# A minibinder against a sigma-70 region 4 protein

The target was an RNA polymerase sigma-70 region 4 domain-containing protein from Lacticaseibacillus nasuensis.

Target sequence: MRSYERAFAFYLAHMGVVVAAVKRLGISPHTAEFDDVVADGMLIYVDYYRRYQDHISTVEEVKQFNQIAGFVVFRTLLRRREDMRKRQQADAERPIDPLAPTVVPSVEADVAVSAALVDFIASLTSEERQVLSQLYDEDSTLAAIPKKLGISMYRVRQIRRSLQKKYVASLHRQH

Starting binder, 64 residues: MKAIIEMLVIGYVLFGDSDVEPKFNELLDSMGLTKDSLKELYKMVKDKREKEAIMYFQYMASKQ

Predicted structure:
């Protein structure tokens, strides 16, 4: 099977296939439901890409894959929505399993990282915030920042090192 | 979930192609991420595809 990293990269290059499938379900693009269903369609597309037995290398192979994948996404989403209606009607009768493991380590990590993010942002000077904003917008390229902020490249590098130290410090304080 | 993704993206911006930072690498490893998967997450966030980024992150974290 192909890797997930390749599959998500391929999805991003062809996401119109999933968007079209979701529109075919009759879901309005201006709703929060649309975004949720597109995300579900993305995972269906990614899984299908990974399991697809033929080559997906030439332009013709890509076209063939995307024709089939669009149909697979549409039918899978349609089936899941029908199954979801049936399950919602049945859930009132289903007992909760008290022994099922429900611990989610990512929840605890989310709380710790949220505190680290708050501490990191609170520790920044105005100049550091400006440099970070430029790095965020420019794919981490340092070369444009001196002209945009009117400071030397040396100062930009100094500020970047300060940001790096503060980032690491915020992680240490929350772990 | 959004805070974790924001912190990861900031780390990518600060450390992406630069020197290896052990603490950031520990964070990535704990989340089941590589630098390549973090780059994809960054692209989704930059393109304002927040729900896709959240589902991608949850998927990568669950496969450990």
């Amino acid at each position: 099977m192909r890797s997930y990293e390749r599959a998500f990269a391929f999805y991003l290059a062809h996401m119109g296939v999933v968007v079209a499938a979701v529109k075919r379900l009759g879901i309005s693009p201006h709703t929060a439901e649309f975004d949720d269903v597109v995300a579900d369609g993305m995972l269906i597309y990614v899984d299908y890409y990974r399991r697809y037995q033929d080559h997906i290398s030439t332009v013709e192979e890509v076209k063939q894959f995307n024709q089939i994948a669009g149909f697979v996404v549409f039918r899978t989403l349609l089936r899941r929505r029908e199954d979801m209606r049936k399950r919602q009607q049945a859930d009132a009768e289903r007992p909760i399993d008290p022994l099922a493991p429900t611990v989610v380590p990512s929840v605890e990590a989310d709380v710790a990282v949220s505190a680290a993010l708050v501490d990191f942002i609170a520790s920044l000077t105005s100049e550091e915030r400006q440099v970070l904003s430029q790095l965020y917008d420019e794919d981490s390229t340092l070369a444009a920042i001196p002209k945009k902020l009117g400071i030397s490249m040396y100062r930009v590098r100094q500020i970047r090192r300060s940001l790096q130290k503060k980032y690491v410090a915020s992680l240490h304080r929350q772990h | 979930m959004k805070a974790i993704i924001e912190m990861l993206v900031i780390g990518y911006v600060l450390f992406g192609d630069s020197d290896v930072e052990p603490k950031f690498n520990e964070l990535l490893d704990s989340m089941g991420l590589t630098k390549d998967s973090l780059k994809e997450l960054y692209k989704m966030v930059k393109d304002k595809r927040e729900k896709e980024a959240i589902m991608y992150f949850q998927y990568m974290a669950s496969k450990q």

All structures and binding outcomes described here were computed, not measured.

The binder's first helix laid Met7, Ile10, Leu14 and Phe15 around the target's Tyr167. Its fourth helix met another patch, including the target's Tyr4, Phe8, Met42 and Leu43. Each mutant carried one swap and was compared with the incumbent, the best design up to that point.

## 1. Alanine in place of Phe15

The binder's Phe15 rested against the target's Gln164 and Tyr167. Alanine made for a worse binder in the prediction. It only grazed the target's Arg160, and a methyl group probably could not cover the surface the ring had buried.

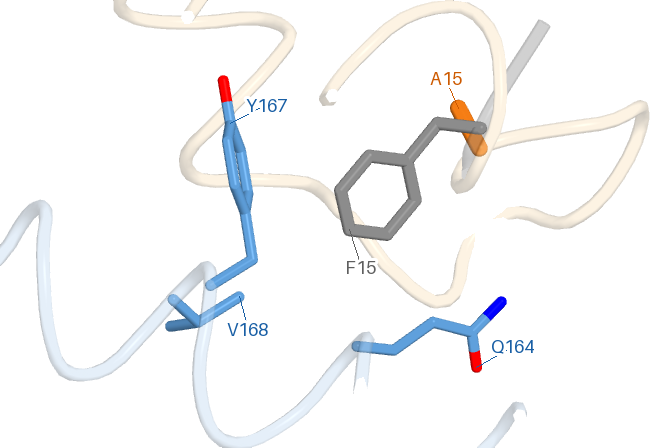
Alanine (orange) in place of Phe15 (gray), with target residues Gln164, Tyr167 and Val168 (blue). Here and below, any dashes link polar atoms that lie close in one sampled model; the discussion ignores those that don't recur across predictions.

## 2. Methionine in place of Phe24

Phe24, in the binder's second helix, also leaned on the target's Tyr167. The predicted effect on affinity was detrimental. Methionine kept that contact, but nearby contacts with the target's Leu171 and His172 lapsed, suggesting that the rigid ring had supported its neighbors.

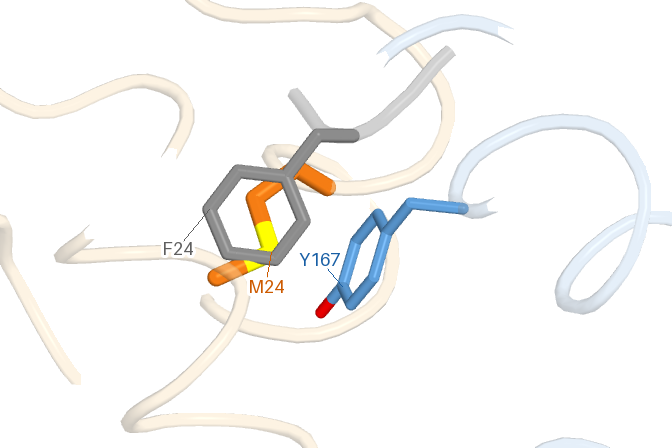
Methionine in place of Phe24, with the target's Tyr167.

## 3. Glutamate in place of Lys23

The binder's loop residue Lys23 touched the target's Val168, Leu171 and His172. Glutamate appeared to have little effect on predicted binding. The pose shifted and only the Val168 and His172 contacts remained, so positive charge seemed dispensable here.

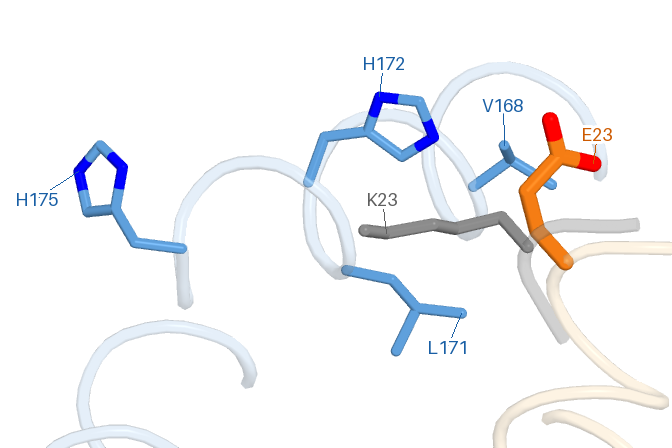
Glutamate in place of Lys23, with the target's Val168, Leu171 and His172.

## 4. Methionine in place of Leu14

The binder's Leu14 nestled against the target's Leu163, Gln164 and Tyr167. The swap decreased predicted affinity. Methionine kept a backbone hydrogen bond to Gln164 but packed against Leu163 alone; an unbranched chain apparently filled the site less well.

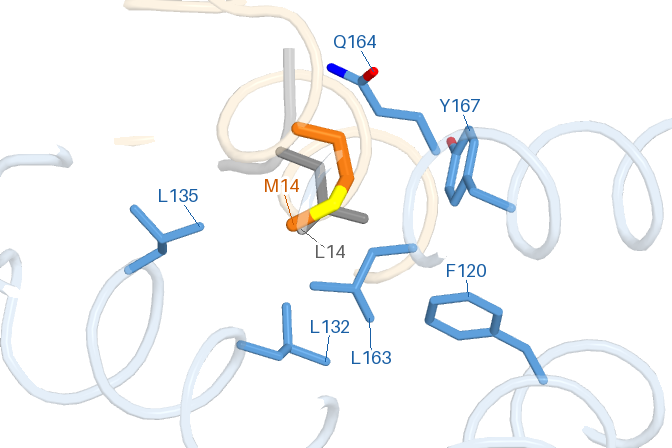
Methionine in place of Leu14, with the target's Leu163, Gln164 and Tyr167.

## 5. Threonine in place of Ala3

Ala3, early in the binder's first helix, touched the target's Ser114. Threonine was modeled as enhancing binding, and this mutant became the incumbent. It also reached the target's Leu117, although the pose shifted and the binder's Met1 lost a hydrogen bond. Either the added packing or the new seating could have accounted for the gain.

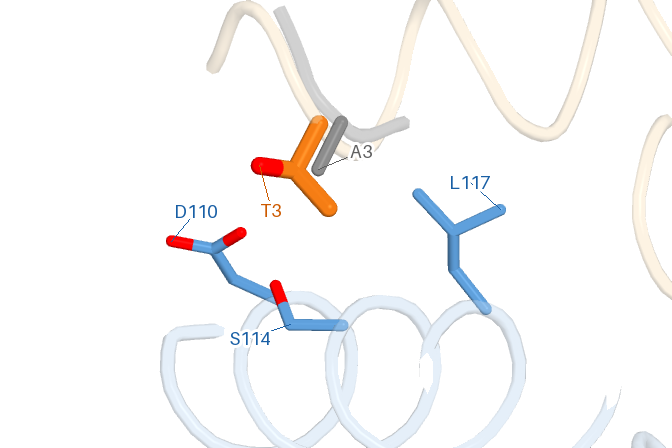
Threonine in place of Ala3, with the target's Asp110, Ser114 and Leu117.

## 6. Tryptophan in place of Phe15

The binder's Phe15 still lay against the target's Gln164 and Tyr167. The tryptophan mutant was predicted to bind worse. It kept both contacts and added the target's Val168, but the pose moved. With alanine also disfavored, the site seemed to suit a ring of phenylalanine's size.

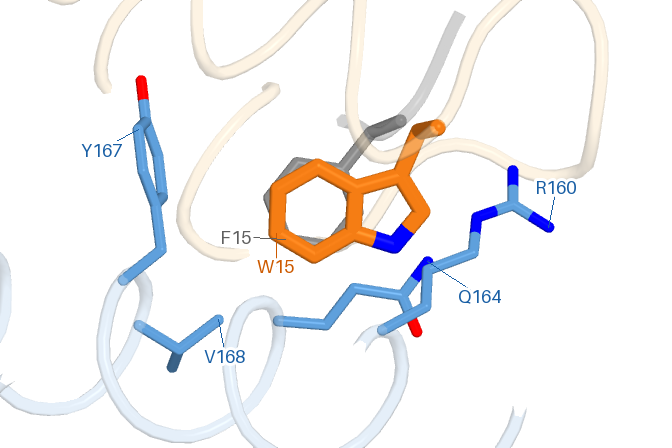
Tryptophan in place of Phe15, with the target's Gln164, Tyr167 and Val168.

## 7. Aspartate in place of Val20

Val20, in a binder loop, had no lasting contact with the target. Aspartate made for an essentially unchanged binder in the model. It too stayed clear, probably explaining the tolerance, while the neighboring Asp19 gained polar bonds to the target's Arg160 and Gln164 without evident benefit.

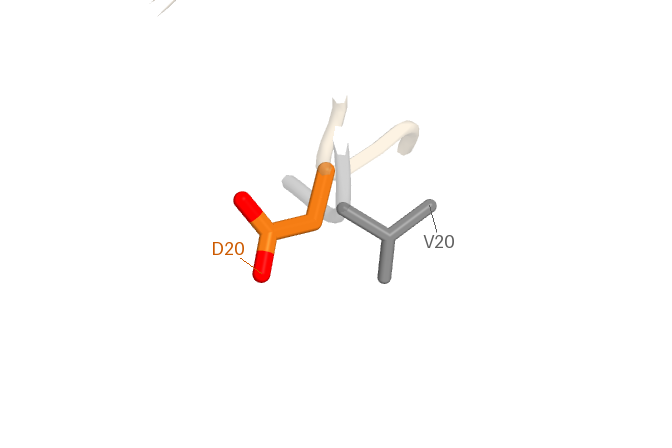
Aspartate in place of Val20, with no target residue near enough to draw.

## 8. Leucine in place of Gly11

Gly11, in the binder's first helix, just brushed the target's Tyr167. The expected effect on affinity was strongly detrimental. Leucine packed against the tyrosine, but contacts with the target's Asp110, Val168 and Leu171 were lost elsewhere. Its bulk probably crowded a closely fitted surface.

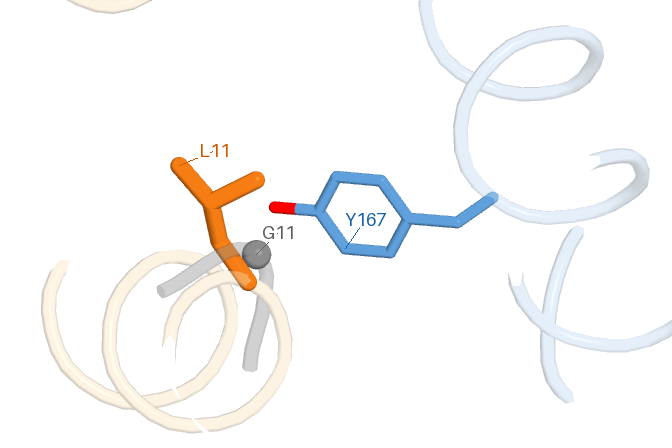
Leucine in place of Gly11, with the target's Tyr167.

## 9. Threonine in place of Lys46

The binder's loop residue Lys46 formed a salt bridge with the target's Asp139 and a hydrogen bond to the backbone of its Tyr136. Threonine appeared to impair predicted binding. Short and neutral, it made neither bond, which was the likely cost.

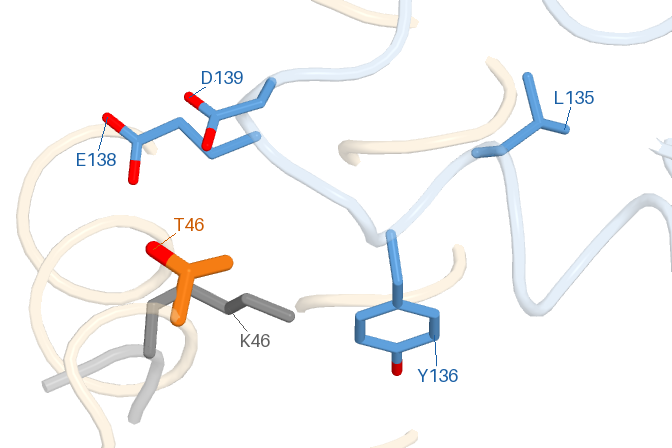
Threonine in place of Lys46, with the target's Tyr136, Glu138 and Asp139.

## 10. Alanine in place of Leu14

The binder's Leu14 still contacted the target's Leu163, Gln164 and Tyr167. This swap sharply decreased computed affinity. In a shifted pose, alanine made only backbone hydrogen bonds, to the target's Arg160 and Gln164. Methionine had lost some packing and alanine all of it, pointing to leucine as a hydrophobic anchor.

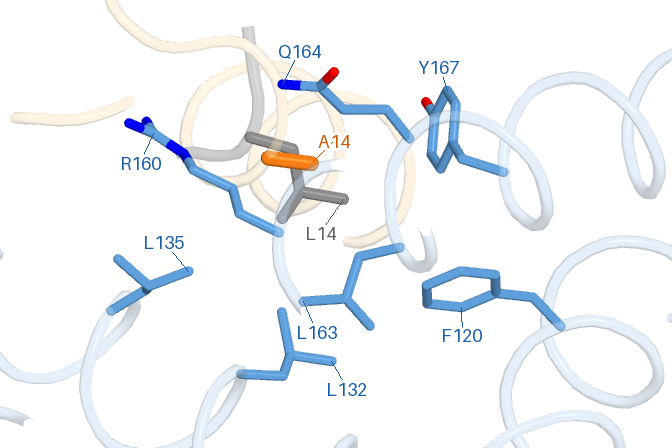
Alanine in place of Leu14, with the target's Arg160, Leu163, Gln164 and Tyr167.

## 11. Arginine in place of Lys63

Lys63, near the binder's C-terminus, had no persistent target contact in the incumbent. Arginine was modeled as leaving binding about the same. The pose moved and it met the target's Tyr4, a peripheral contact that apparently mattered little.

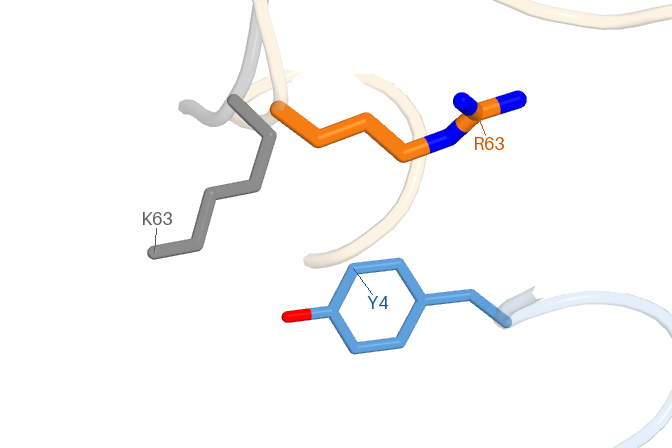
Arginine in place of Lys63, with the target's Tyr4.

## 12. Threonine in place of Ser37

Ser37, in the binder's third helix, likewise lacked a steady partner in the incumbent. The threonine mutant was expected to bind worse. It skimmed the target's Glu5 in a shifted pose, and the binder's Tyr42 gained contacts. These changes did not explain the loss.

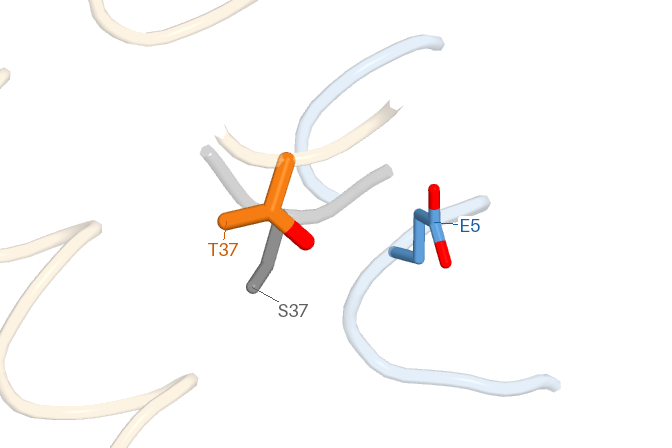
Threonine in place of Ser37, with the target's Glu5.

## 13. Tyrosine in place of Gln58

Gln58, in the binder's fourth helix, scarcely reached the target's Ala100. Tyrosine made for a better binder in the prediction and joined Thr3 in the new incumbent. Its ring settled on the target's Ala39 and Leu43, plausibly burying nonpolar surface. The pose also shifted, and first-helix contacts rearranged, so the ring may not have acted alone.

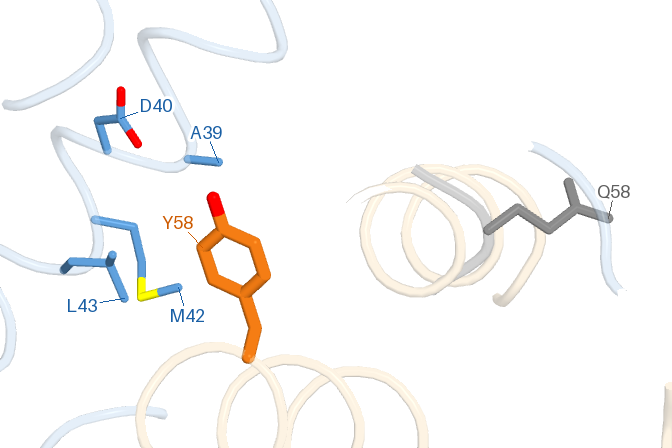
Tyrosine in place of Gln58, with the old binder laid onto the new pose and the target's Ala39 and Leu43.

## 14. Tryptophan in place of Asp17

The binder's loop residue Asp17 formed a salt bridge with the target's Arg160. The predicted effect on affinity was severely detrimental. Tryptophan touched the target's Glu5 and Leu135 but held Arg160 only through a backbone hydrogen bond. The new packing probably could not repay the lost charge pair.

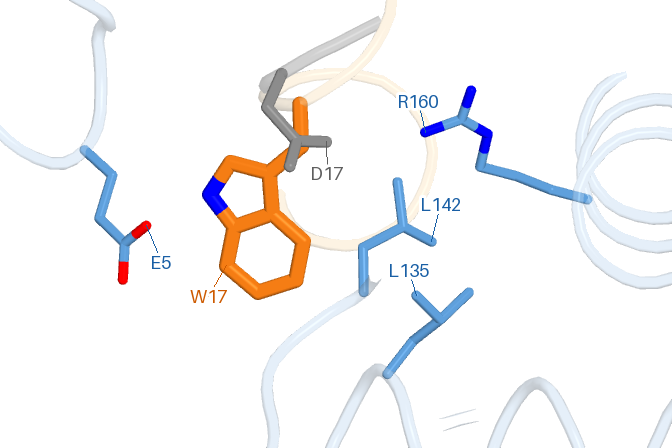
Tryptophan in place of Asp17, with the target's Glu5, Leu135 and Arg160.

## 15. Glycine in place of Thr3

The binder's Thr3 now hydrogen-bonded to the target's Ser114 and packed against it and Leu117. Glycine appeared to have little effect on computed binding, and threonine stayed. Those contacts vanished, but the binder's residues 1, 3 and 4 formed new ones with the target's Asp110. This end of the helix seemed able to settle in more than one way.

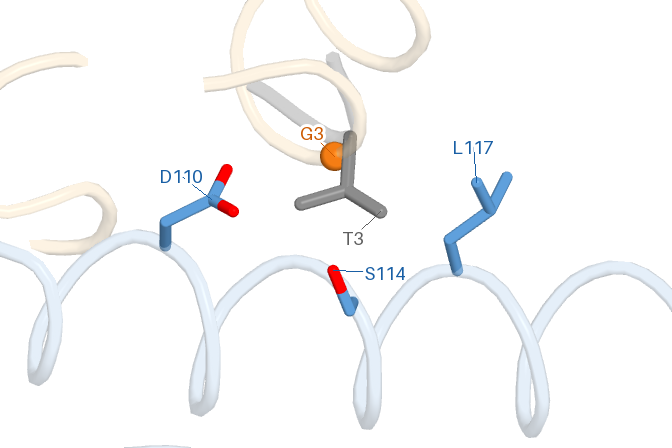
Glycine in place of Thr3, with the target's Asp110, Ser114 and Leu117.

## 16. Valine in place of Met55

Met55, in the binder's fourth helix, lay among the target's Phe8, Tyr11, Leu12 and Met42. The swap greatly decreased predicted affinity. In an altered pose, valine touched only the target's Met42 and Leu43. It was probably too short for this pocket, and its branching suits helices poorly.

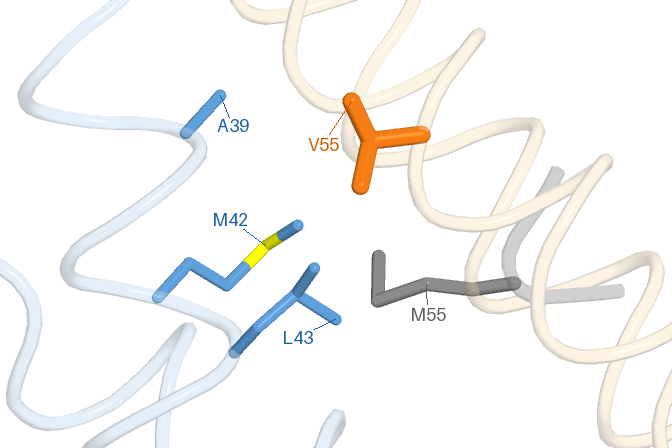
Valine in place of Met55, with the old binder laid onto the new pose and the target's Ala39, Met42 and Leu43.

## 17. Threonine in place of Ser18

The binder's loop residue Ser18 hydrogen-bonded to the target's Gln164. Threonine was modeled as leaving binding largely unaffected, and serine stayed. It traded that bond for packing against the target's Arg160, apparently an even exchange.

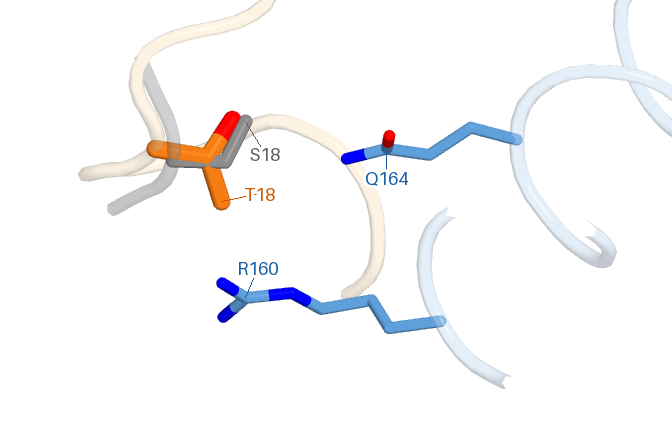
Threonine in place of Ser18, with the target's Arg160 and Gln164.

## The resulting design and the target's preferences

The best design carried threonine in place of Ala3 and tyrosine in place of Gln58. It had a confidently modeled interface and was predicted to bind far better than the starting design.

Final sequence: MKTIIEMLVIGYVLFGDSDVEPKFNELLDSMGLTKDSLKELYKMVKDKREKEAIMYFYYMASKQ

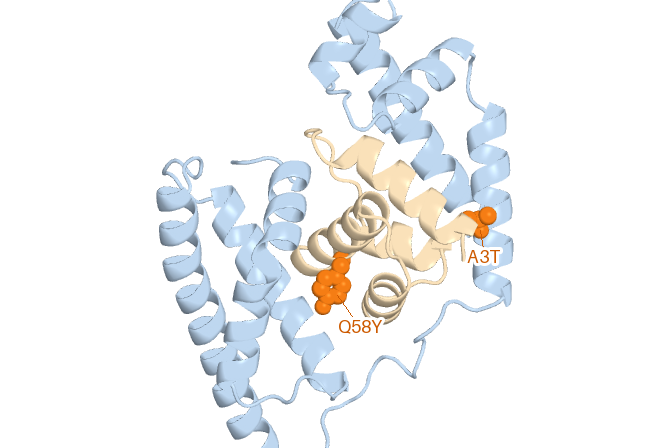
The final complex, with the target pale blue, the binder pale orange and the changed side chains as orange spheres.

The predictions favored close hydrophobic fit at two patches. Around the target's Tyr167, they preferred leucine at binder position 14, phenylalanine at 15 and 24, and glycine over leucine at 11. Along the target's Phe8, Leu12, Ala39 and Leu43, they preferred long methionine at binder position 55 and tyrosine at 58.

They also favored the binder's Asp17 opposite the target's Arg160 and, in the earlier pose, its Lys46 opposite the target's Asp139. Threonine outdid alanine at binder position 3, though glycine later served about as well. Positions 18, 20, 23 and 63 tolerated the swaps tried, whereas 37 preferred serine to threonine.

The models argued against shortening the hydrophobic anchors, adding bulk where the fit was already close, and giving up salt bridges. New contacts alone did not ensure better predicted binding.